# Editing a nanobody against a single-stranded DNA-binding protein

The target was a single-stranded DNA-binding protein from Bacteroidota.

Target sequence: MRGMNRVMLVGNLGKDPEVKILGDGISVARIQLATTEVFRDKDGTAKADTQWHTVIFWRGLAELAGKYLRKGSLVYVEGKMRYRKYEDKEGVMRYVAEVMANHLLMLDKRMSESKVDDSVEELLPF

Starting nanobody, numbered sequentially along its chain: QVQLVESGGGLVQPGGSLRLSCAASRSITSRTLVGWYRQAPGKERESVASHFLEDFIRYADSVKGRFTISRDNAKNTVYLQMNSLKPEDTAVYYCTTEELNVVPASWGQGTQVTVSS

Computed backbone of the complex, before any changes:
């Protein structure tokens, strides 16, 4: 028996991606992604519920995220939830939930850089 | 890479309507970002409309309320209904698709829309 672990998010980055290149040359990127749901309260007033998600990209997707994503970028990400713990520098155990992404789509990309030729295609991971 | 063929352009009077179609050579799904761009002579290409999943539809401010993007994934076809056309809508219209993890988007050859009295 196999389970299912799938997360799909559309939202905006709260800040620029954090990108690191590990000792073996592998890139990793982390973003903070806000998803906002709009609803009406009991008085009929429009309200917003914003949730924050930590999303992790590896290798080619990390490079893509680092090159093209910025604070405010609107993206679709798909991946799976991972829960982990670590001890911070004060010895406190921390528990985090992260989306390990394997799909990324940029939803606010513009065509104004079409004359920049195809340098982007040379940077694609596949 | 998917091939895209636009059709439905032409000459129309101000206030008229046109429906653009875009046939894709491969399957498109709800997770395919589809869109329409346009380029008037001497201007940069601009996004006109985009559609992703069921609920994420965006329009340029200049066309809101007049243009409607839609798609039929079973027919691999994207549409742009253009109503209340104005002379400033005159441009070559391009269909686009973008798949997950793939950059850049795929583009059609374009179809001319001319709005003149």
């Amino acid at each position: 028996m196999r389970g299912m672990n799938r997360v799909m998010l559309v939202g905006n980055l709260g800040k620029d991606p954090e990108v690191k290149i590990l000792g073996d040359g592998i890139s990793v990127a982390r973003i903070q992604l806000a998803t906002t749901e709009v609803f009406r309260d009991k008085d009929g007033t429009a309200k917003a519920d914003t949730q924050w998600h930590t999303v992790i990209f590896w290798r080619g997707l990390a490079e893509l995220a680092g090159k093209y994503l910025r604070k405010g970028s609107l993206v679709y990400v798909e991946g799976k939830m991972r829960y982990r713990k670590y001890e911070d520098k004060e010895g406190v155990m921390r528990y985090v939930a992260e989306v390990m992404a394997n799909h990324l789509l940029m939803l606010d990309k513009r065509m104004s850089e079409s004359k920049v030729d195809d340098s982007v295609e040379e940077l694609l991971p596949f | 890479q998917v091939q895209l063929v636009e059709s439905g352009g032409g000459l129309v009077q101000p206030g008229g309507s046109l429906r653009l179609s875009c046939a894709a050579s491969r399957s498109i799904t709800s997770r395919t970002l589809v869109g329409w761009y346009r380029q008037a002579p001497g201007k940069e290409r601009e996004s006109v409309a985009s559609h992703f999943l069921e609920d994420f539809i965006r329009y340029a401010d200049s066309v809101k309320g007049r243009f409607t993007i839609s798609r039929d994934n079973a027919k691999n076809t994207v549409y742009l209904q253009m109503n209340s056309l104005k002379p400033e809508d005159t441009a070559v219209y391009y269909c686009t698709t973008e798949e997950l993890n793939v950059v850049p988007a795929s583009w059609g050859q374009g179809t001319q829309v001319t709005v003149s009295s």

The structures and binding effects I describe, however believable, were computed and not measured.

## 1. L33N+F52E+E98M

Should L33N+F52E+E98M be made, the prediction ran, recognition of the target would deteriorate. The binder's Leu33 in CDR1 and Phe52 in CDR2 had both rested against target Leu105 and Leu107, while its Glu98 in CDR3 had formed a salt bridge with target Lys109. The variant could not be placed reliably, but polar side chains probably made poor partners for those leucines, and methionine had no charge to offer.

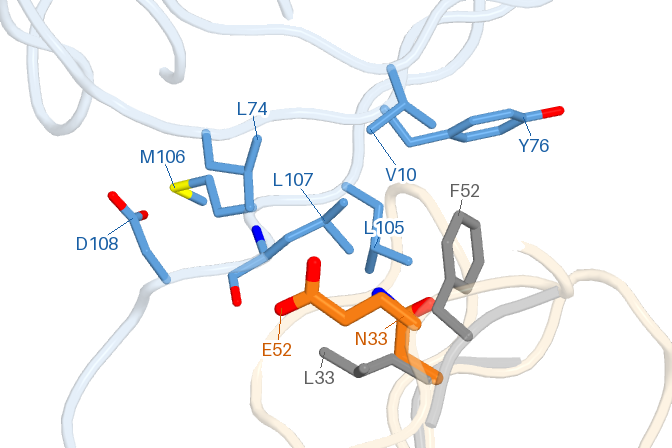
F52E and L33N overlaid on the baseline pose near target Tyr76, Leu105 and Leu107, with old side chains gray, new ones orange and target residues blue. Throughout, dashed lines are the polar contacts of just the one model drawn; the discussion ignores those that don't recur across predictions.

## 2. R31I+F52I+P104Y

My reading of the prediction was that R31I+F52I+P104Y weakened binding. Isoleucine could not reproduce the salt bridge from binder Arg31 to target Glu78. It also lacked the flat ring that Phe52 had laid against target Tyr76, so hydrophobicity alone may have been insufficient there. With no dependable structure, both explanations remained inferences.

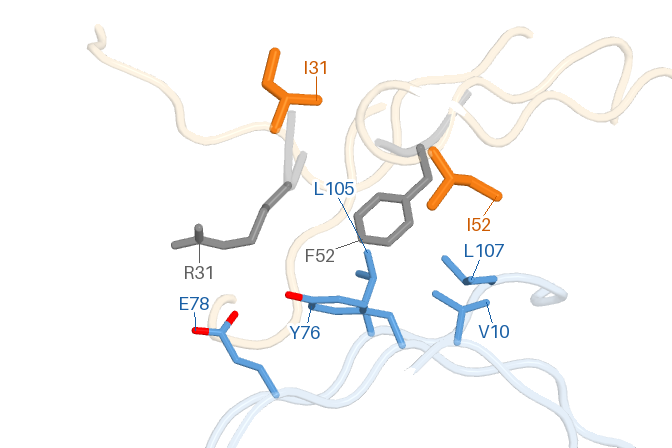
F52I and R31I on the baseline pose, beside target Tyr76, Glu78 and Leu105.

## 3. N101Y+V103F+A105E

It seemed that N101Y+V103F+A105E, placed in the baseline, was unfavorable to predicted binding. In CDR3, Asn101 had hydrogen-bonded to the backbone of target strand residues Asn102 and Leu104, and binder Val103 had touched Leu64 on a target helix. Two bulky rings may have crowded this spot, though no convincing pose emerged to show it.

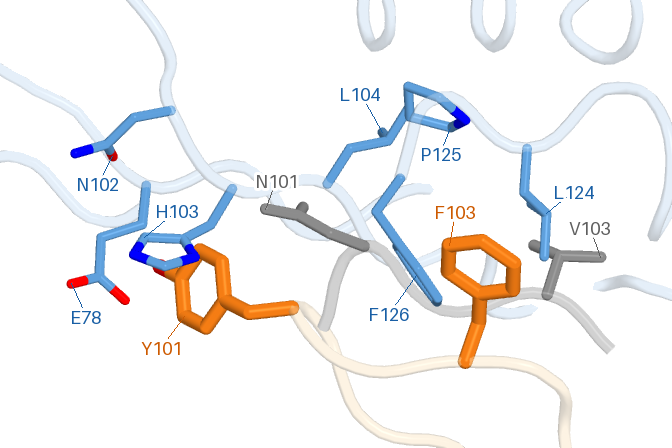
N101Y and V103F on the baseline pose, near target Asn102, His103 and Leu104.

## 4. R58I+N101E+V102L

If R58I+N101E+V102L was introduced, binding was expected to weaken. Binder Arg58 had hydrogen-bonded to the backbone of target Leu107, which an isoleucine side chain could not do. Glutamate at 101 likewise lacked asparagine's amide donor, while binder Val102 had no lasting contact to lose. The new arrangement was uncertain, but I suspected lost hydrogen bonds.

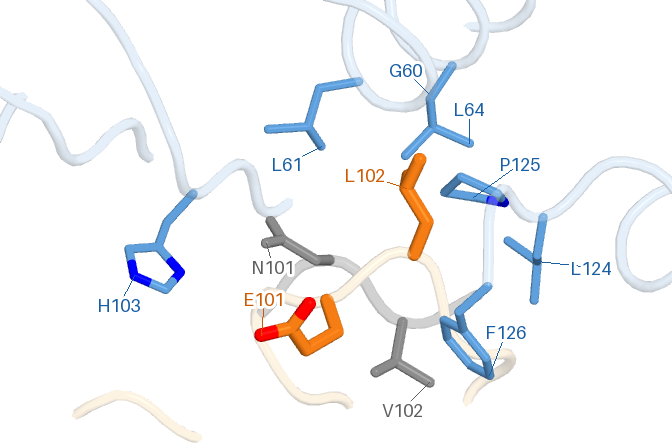
N101E and V102L on the baseline pose, near target Leu61, Leu64 and His103.

## 5. R31S+E98V+V103I

Were R31S+E98V+V103I made, recognition was predicted to suffer. Serine and valine removed the charges that had paired with target Glu78 and Lys109, and isoleucine added bulk beside target Leu64. Without a trustworthy pose, I could not separate those effects.

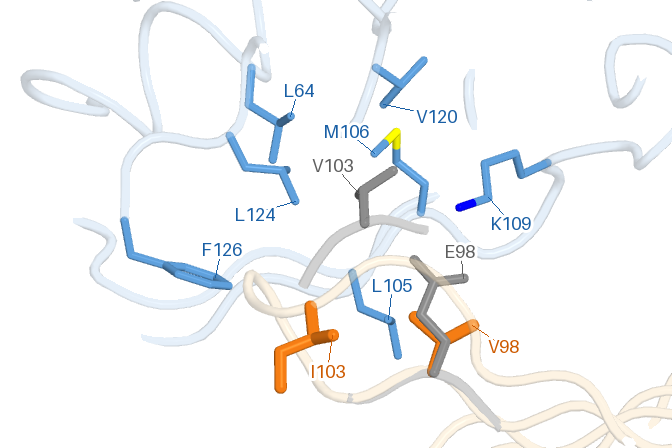
V103I and E98V on the baseline pose, with target Leu64, Leu105 and Lys109.

## 6. F52L+E99R+A105G

My guess, going by the calculation, was that F52L+E99R+A105G weakened binding. Binder Glu99 and Ala105 had only grazed the target, whereas Phe52 had covered target Tyr76, Leu105 and Leu107. Losing that ring was the natural suspect, although the charge reversal at 99 could also have mattered, and the complex remained unresolved.

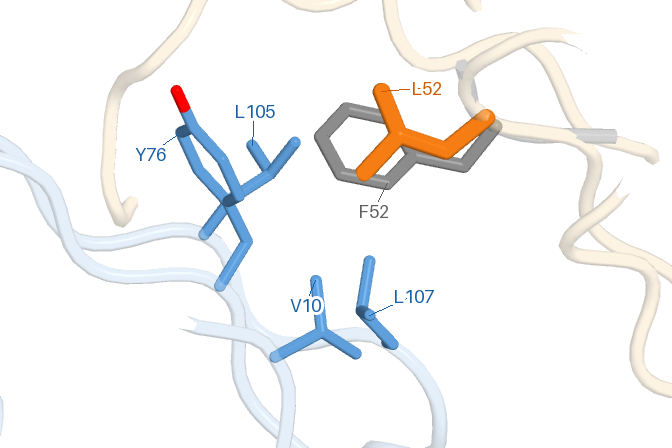
F52L among target Val10, Tyr76, Leu105 and Leu107.

## 7. R31K+F56I+N101S

Placed in the baseline, R31K+F56I+N101S appeared to hurt modelled binding. Lysine preserved the charge at binder position 31, but isoleucine removed the ring that had leaned on target Val10. Serine was perhaps too short to reach the target backbone as Asn101 had. No reliable structure was available to check.

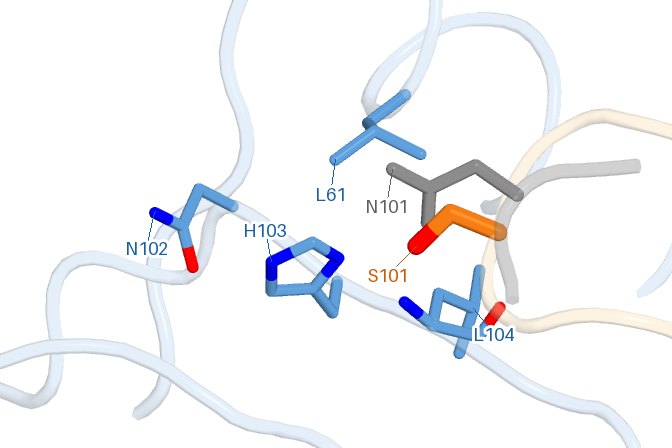
N101S on the baseline pose, beside target Leu61, Asn102 and Leu104.

## 8. E98R+N101G+V102A

If E98R+N101G+V102A went into the binder, binding was predicted to stay about the same. The pose shifted. Arg98 still lay against target Leu105 but lost the salt bridge to Lys109, Gly101 made no steady contact, and Ala102 merely brushed target Glu121. Something may have offset those losses, but the contacts did not reveal what. The starting nanobody remained the baseline.

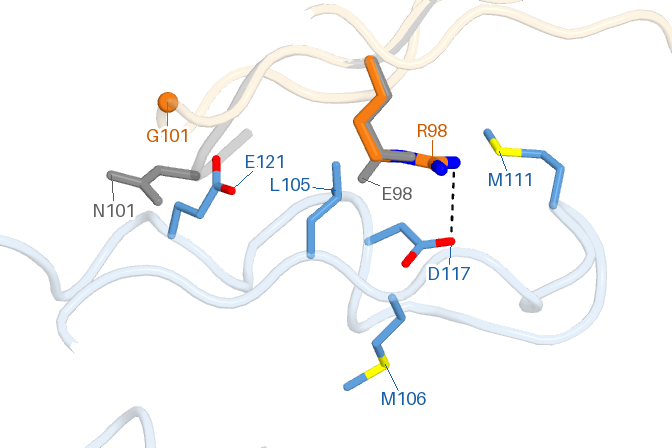
N101G and E98R near target Leu105 and Met106, with the old binder laid onto the new pose.

## 9. L33F+L53W+R58H

Should L33F+L53W+R58H be made, the modelling said, recognition would decline. Binder Leu33 had fitted against target Leu105 and Leu107, and binder Leu53 had just reached target Tyr76. The variant found no convincing placement. Larger rings may have overfilled the patch, and histidine may have fallen short of the backbone that Arg58 had bonded to.

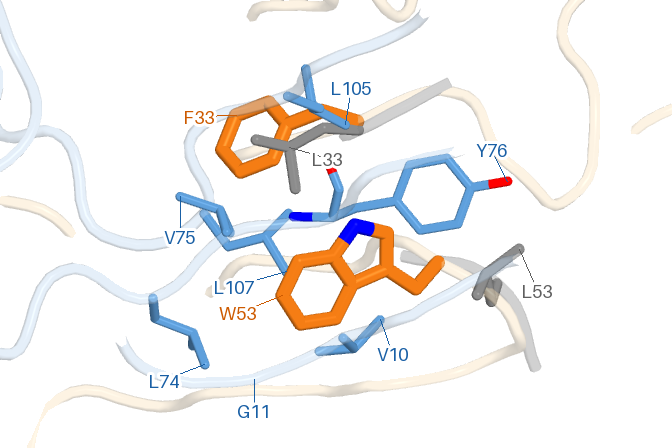
L53W and L33F on the baseline pose, facing target Tyr76, Leu105 and Leu107.

## 10. L33Y+E99R+N101G

I gathered that L33Y+E99R+N101G weakened predicted binding. Glycine again removed the amide at binder position 101, a loss tolerated in design 8 in different company. Here it came with a bulky, partly polar tyrosine facing the target's leucines and a reversed charge at 99. The pose was too uncertain to assign blame.

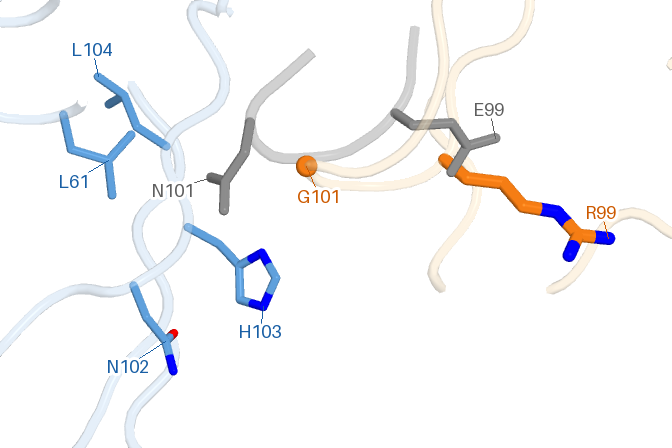
N101G and E99R with target Leu61, Asn102, His103 and Leu104.

## 11. R31K+E98R+A105E

It seemed that R31K+E98R+A105E, placed in the baseline, was highly favorable to predicted binding, and this design became the new baseline. Lys31 kept the salt bridge to target Glu78. Arg98 stayed against target Leu105 and traded the Lys109 salt bridge for a hydrogen bond to the backbone of target Met106. Glu105 held no steady contact. Elsewhere, binder Ser47 gained contact with target Lys109, and binder Leu33 lost touch with target Leu105.

Arginine's long reach and hydrogen-bond donors plausibly suited that backbone. Still, each edit had already appeared in a design that did not improve, so the credit belonged to the combination.

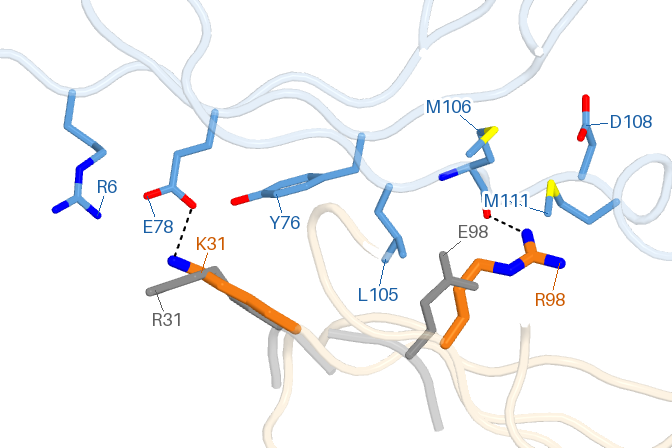
E98R and R31K with target Glu78, Leu105 and Met106.

## 12. K31R+N101Y+P104I

If K31R+N101Y+P104I was introduced into this new baseline, binding was expected to weaken sharply. Arginine at 31 had paired with target Glu78 before, and binder Pro104 had no steady partner. That pointed me toward Asn101, which had hydrogen-bonded to target His103 as well as the strand backbone. Tyrosine probably fitted poorly, though no firm pose confirmed it.

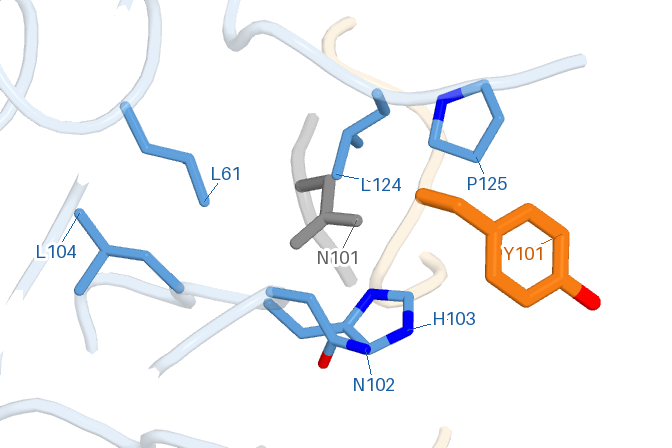
N101Y beside target Asn102, His103 and Leu104.

## 13. K31T+V103I+P104Y

Were K31T+V103I+P104Y made, recognition was predicted to deteriorate badly. Threonine could not form a salt bridge with target Glu78. Binder Val103 had nestled against target Leu64 and Tyr68, and enlarging it while replacing the neighboring rigid proline may have disturbed CDR3. The variant's placement remained unclear.

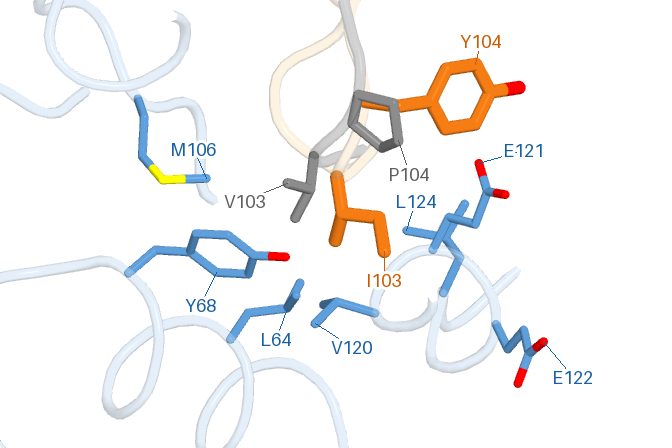
V103I and P104Y on the baseline pose, near target Leu64, Tyr68 and Met106.

## 14. F52Y+L100P+P104E

My reading was that F52Y+L100P+P104E greatly weakened computed binding. In a shifted pose, Tyr52 touched target Val10 and Leu107 but gave up Tyr76 and Leu105. Binder Leu100 had sat against target Tyr76, His103 and Leu105, whereas proline only skimmed the surface, and Glu104 found no partner. Binder Ser47 and Arg58 also lost their packing against target Lys109 and Leu74, respectively. Poorer coverage of the hydrophobic strands was the likely cost.

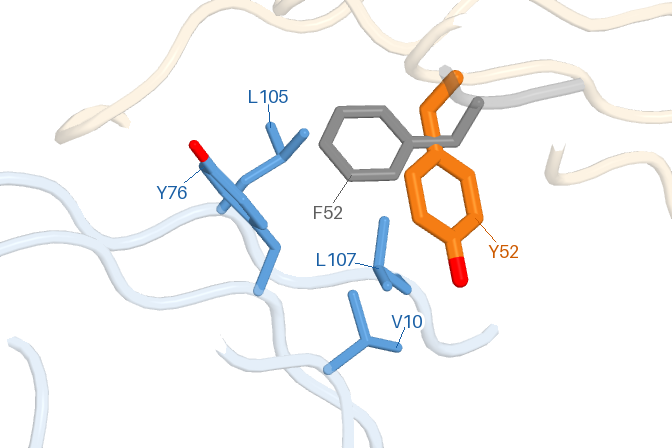
F52Y among target Val10, Tyr76, Leu105 and Leu107.

## 15. D55F+P104N+E105G

Placed in the baseline, D55F+P104N+E105G appeared favorable to predicted binding, and these edits were kept. Where proline had made no steady contact, Asn104 hydrogen-bonded to target Lys109 and the backbone of Ser112. Gly105 lightly touched target Met111, while Phe55, like the aspartate before it, had no regular partner.

The pose shifted, bringing framework Tyr37 against target Met111, with a hydrogen bond to its backbone, and giving framework Arg45 a backbone hydrogen bond to target Arg110. A more flexible CDR3 may have helped engage this target loop, although no edit was tested alone.

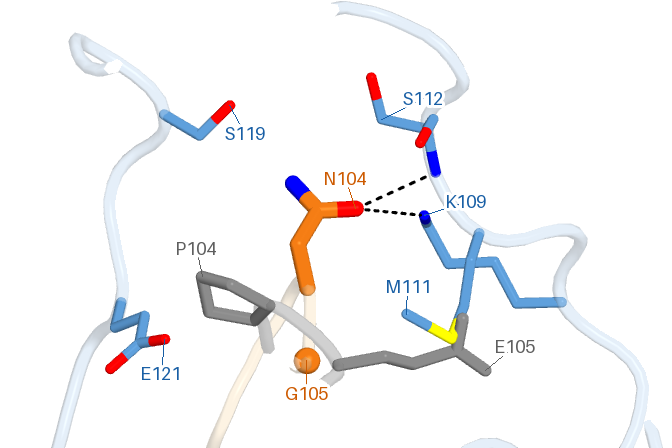
P104N and E105G with target Lys109, Met111 and Ser112.

## What the target asked of a binder

Design 15 was the best overall, carrying R31K+D55F+E98R+P104N+A105G relative to the start. Its predicted binding was far better than the starting nanobody's, with moderate confidence in the modelled interface.

Final sequence: QVQLVESGGGLVQPGGSLRLSCAASRSITSKTLVGWYRQAPGKERESVASHFLEFFIRYADSVKGRFTISRDNAKNTVYLQMNSLKPEDTAVYYCTTRELNVVNGSWGQGTQVTVSS

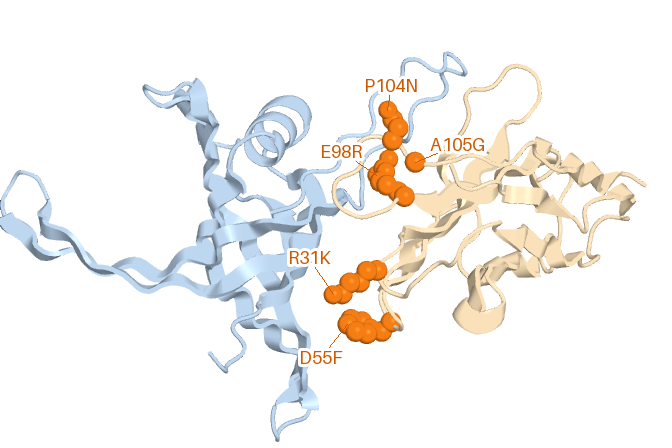
The whole final complex, with the target pale blue, the binder pale orange and side chains that differ from the start as orange spheres.

The predictions favored hydrophobic cover for target Tyr76, Leu105 and Leu107, supplied by binder Leu33, Phe52, Phe56 and Leu100, with a compact Val103 against target Leu64 and Tyr68. Around that core they favored a positive charge at binder position 31 for target Glu78, and hydrogen-bond donors for the target's backbone: arginine at 98 and asparagine at 101 and 104. Framework Tyr37 and Trp107 added aromatic packing against target Met111.

Because edits always came in groups, the warnings were less certain for any single position. The predictions went against designs that replaced binder Phe52, made position 33 polar or aromatic, removed the charge at 31, enlarged 101 or 103, or put arginine at 99 or proline at 100.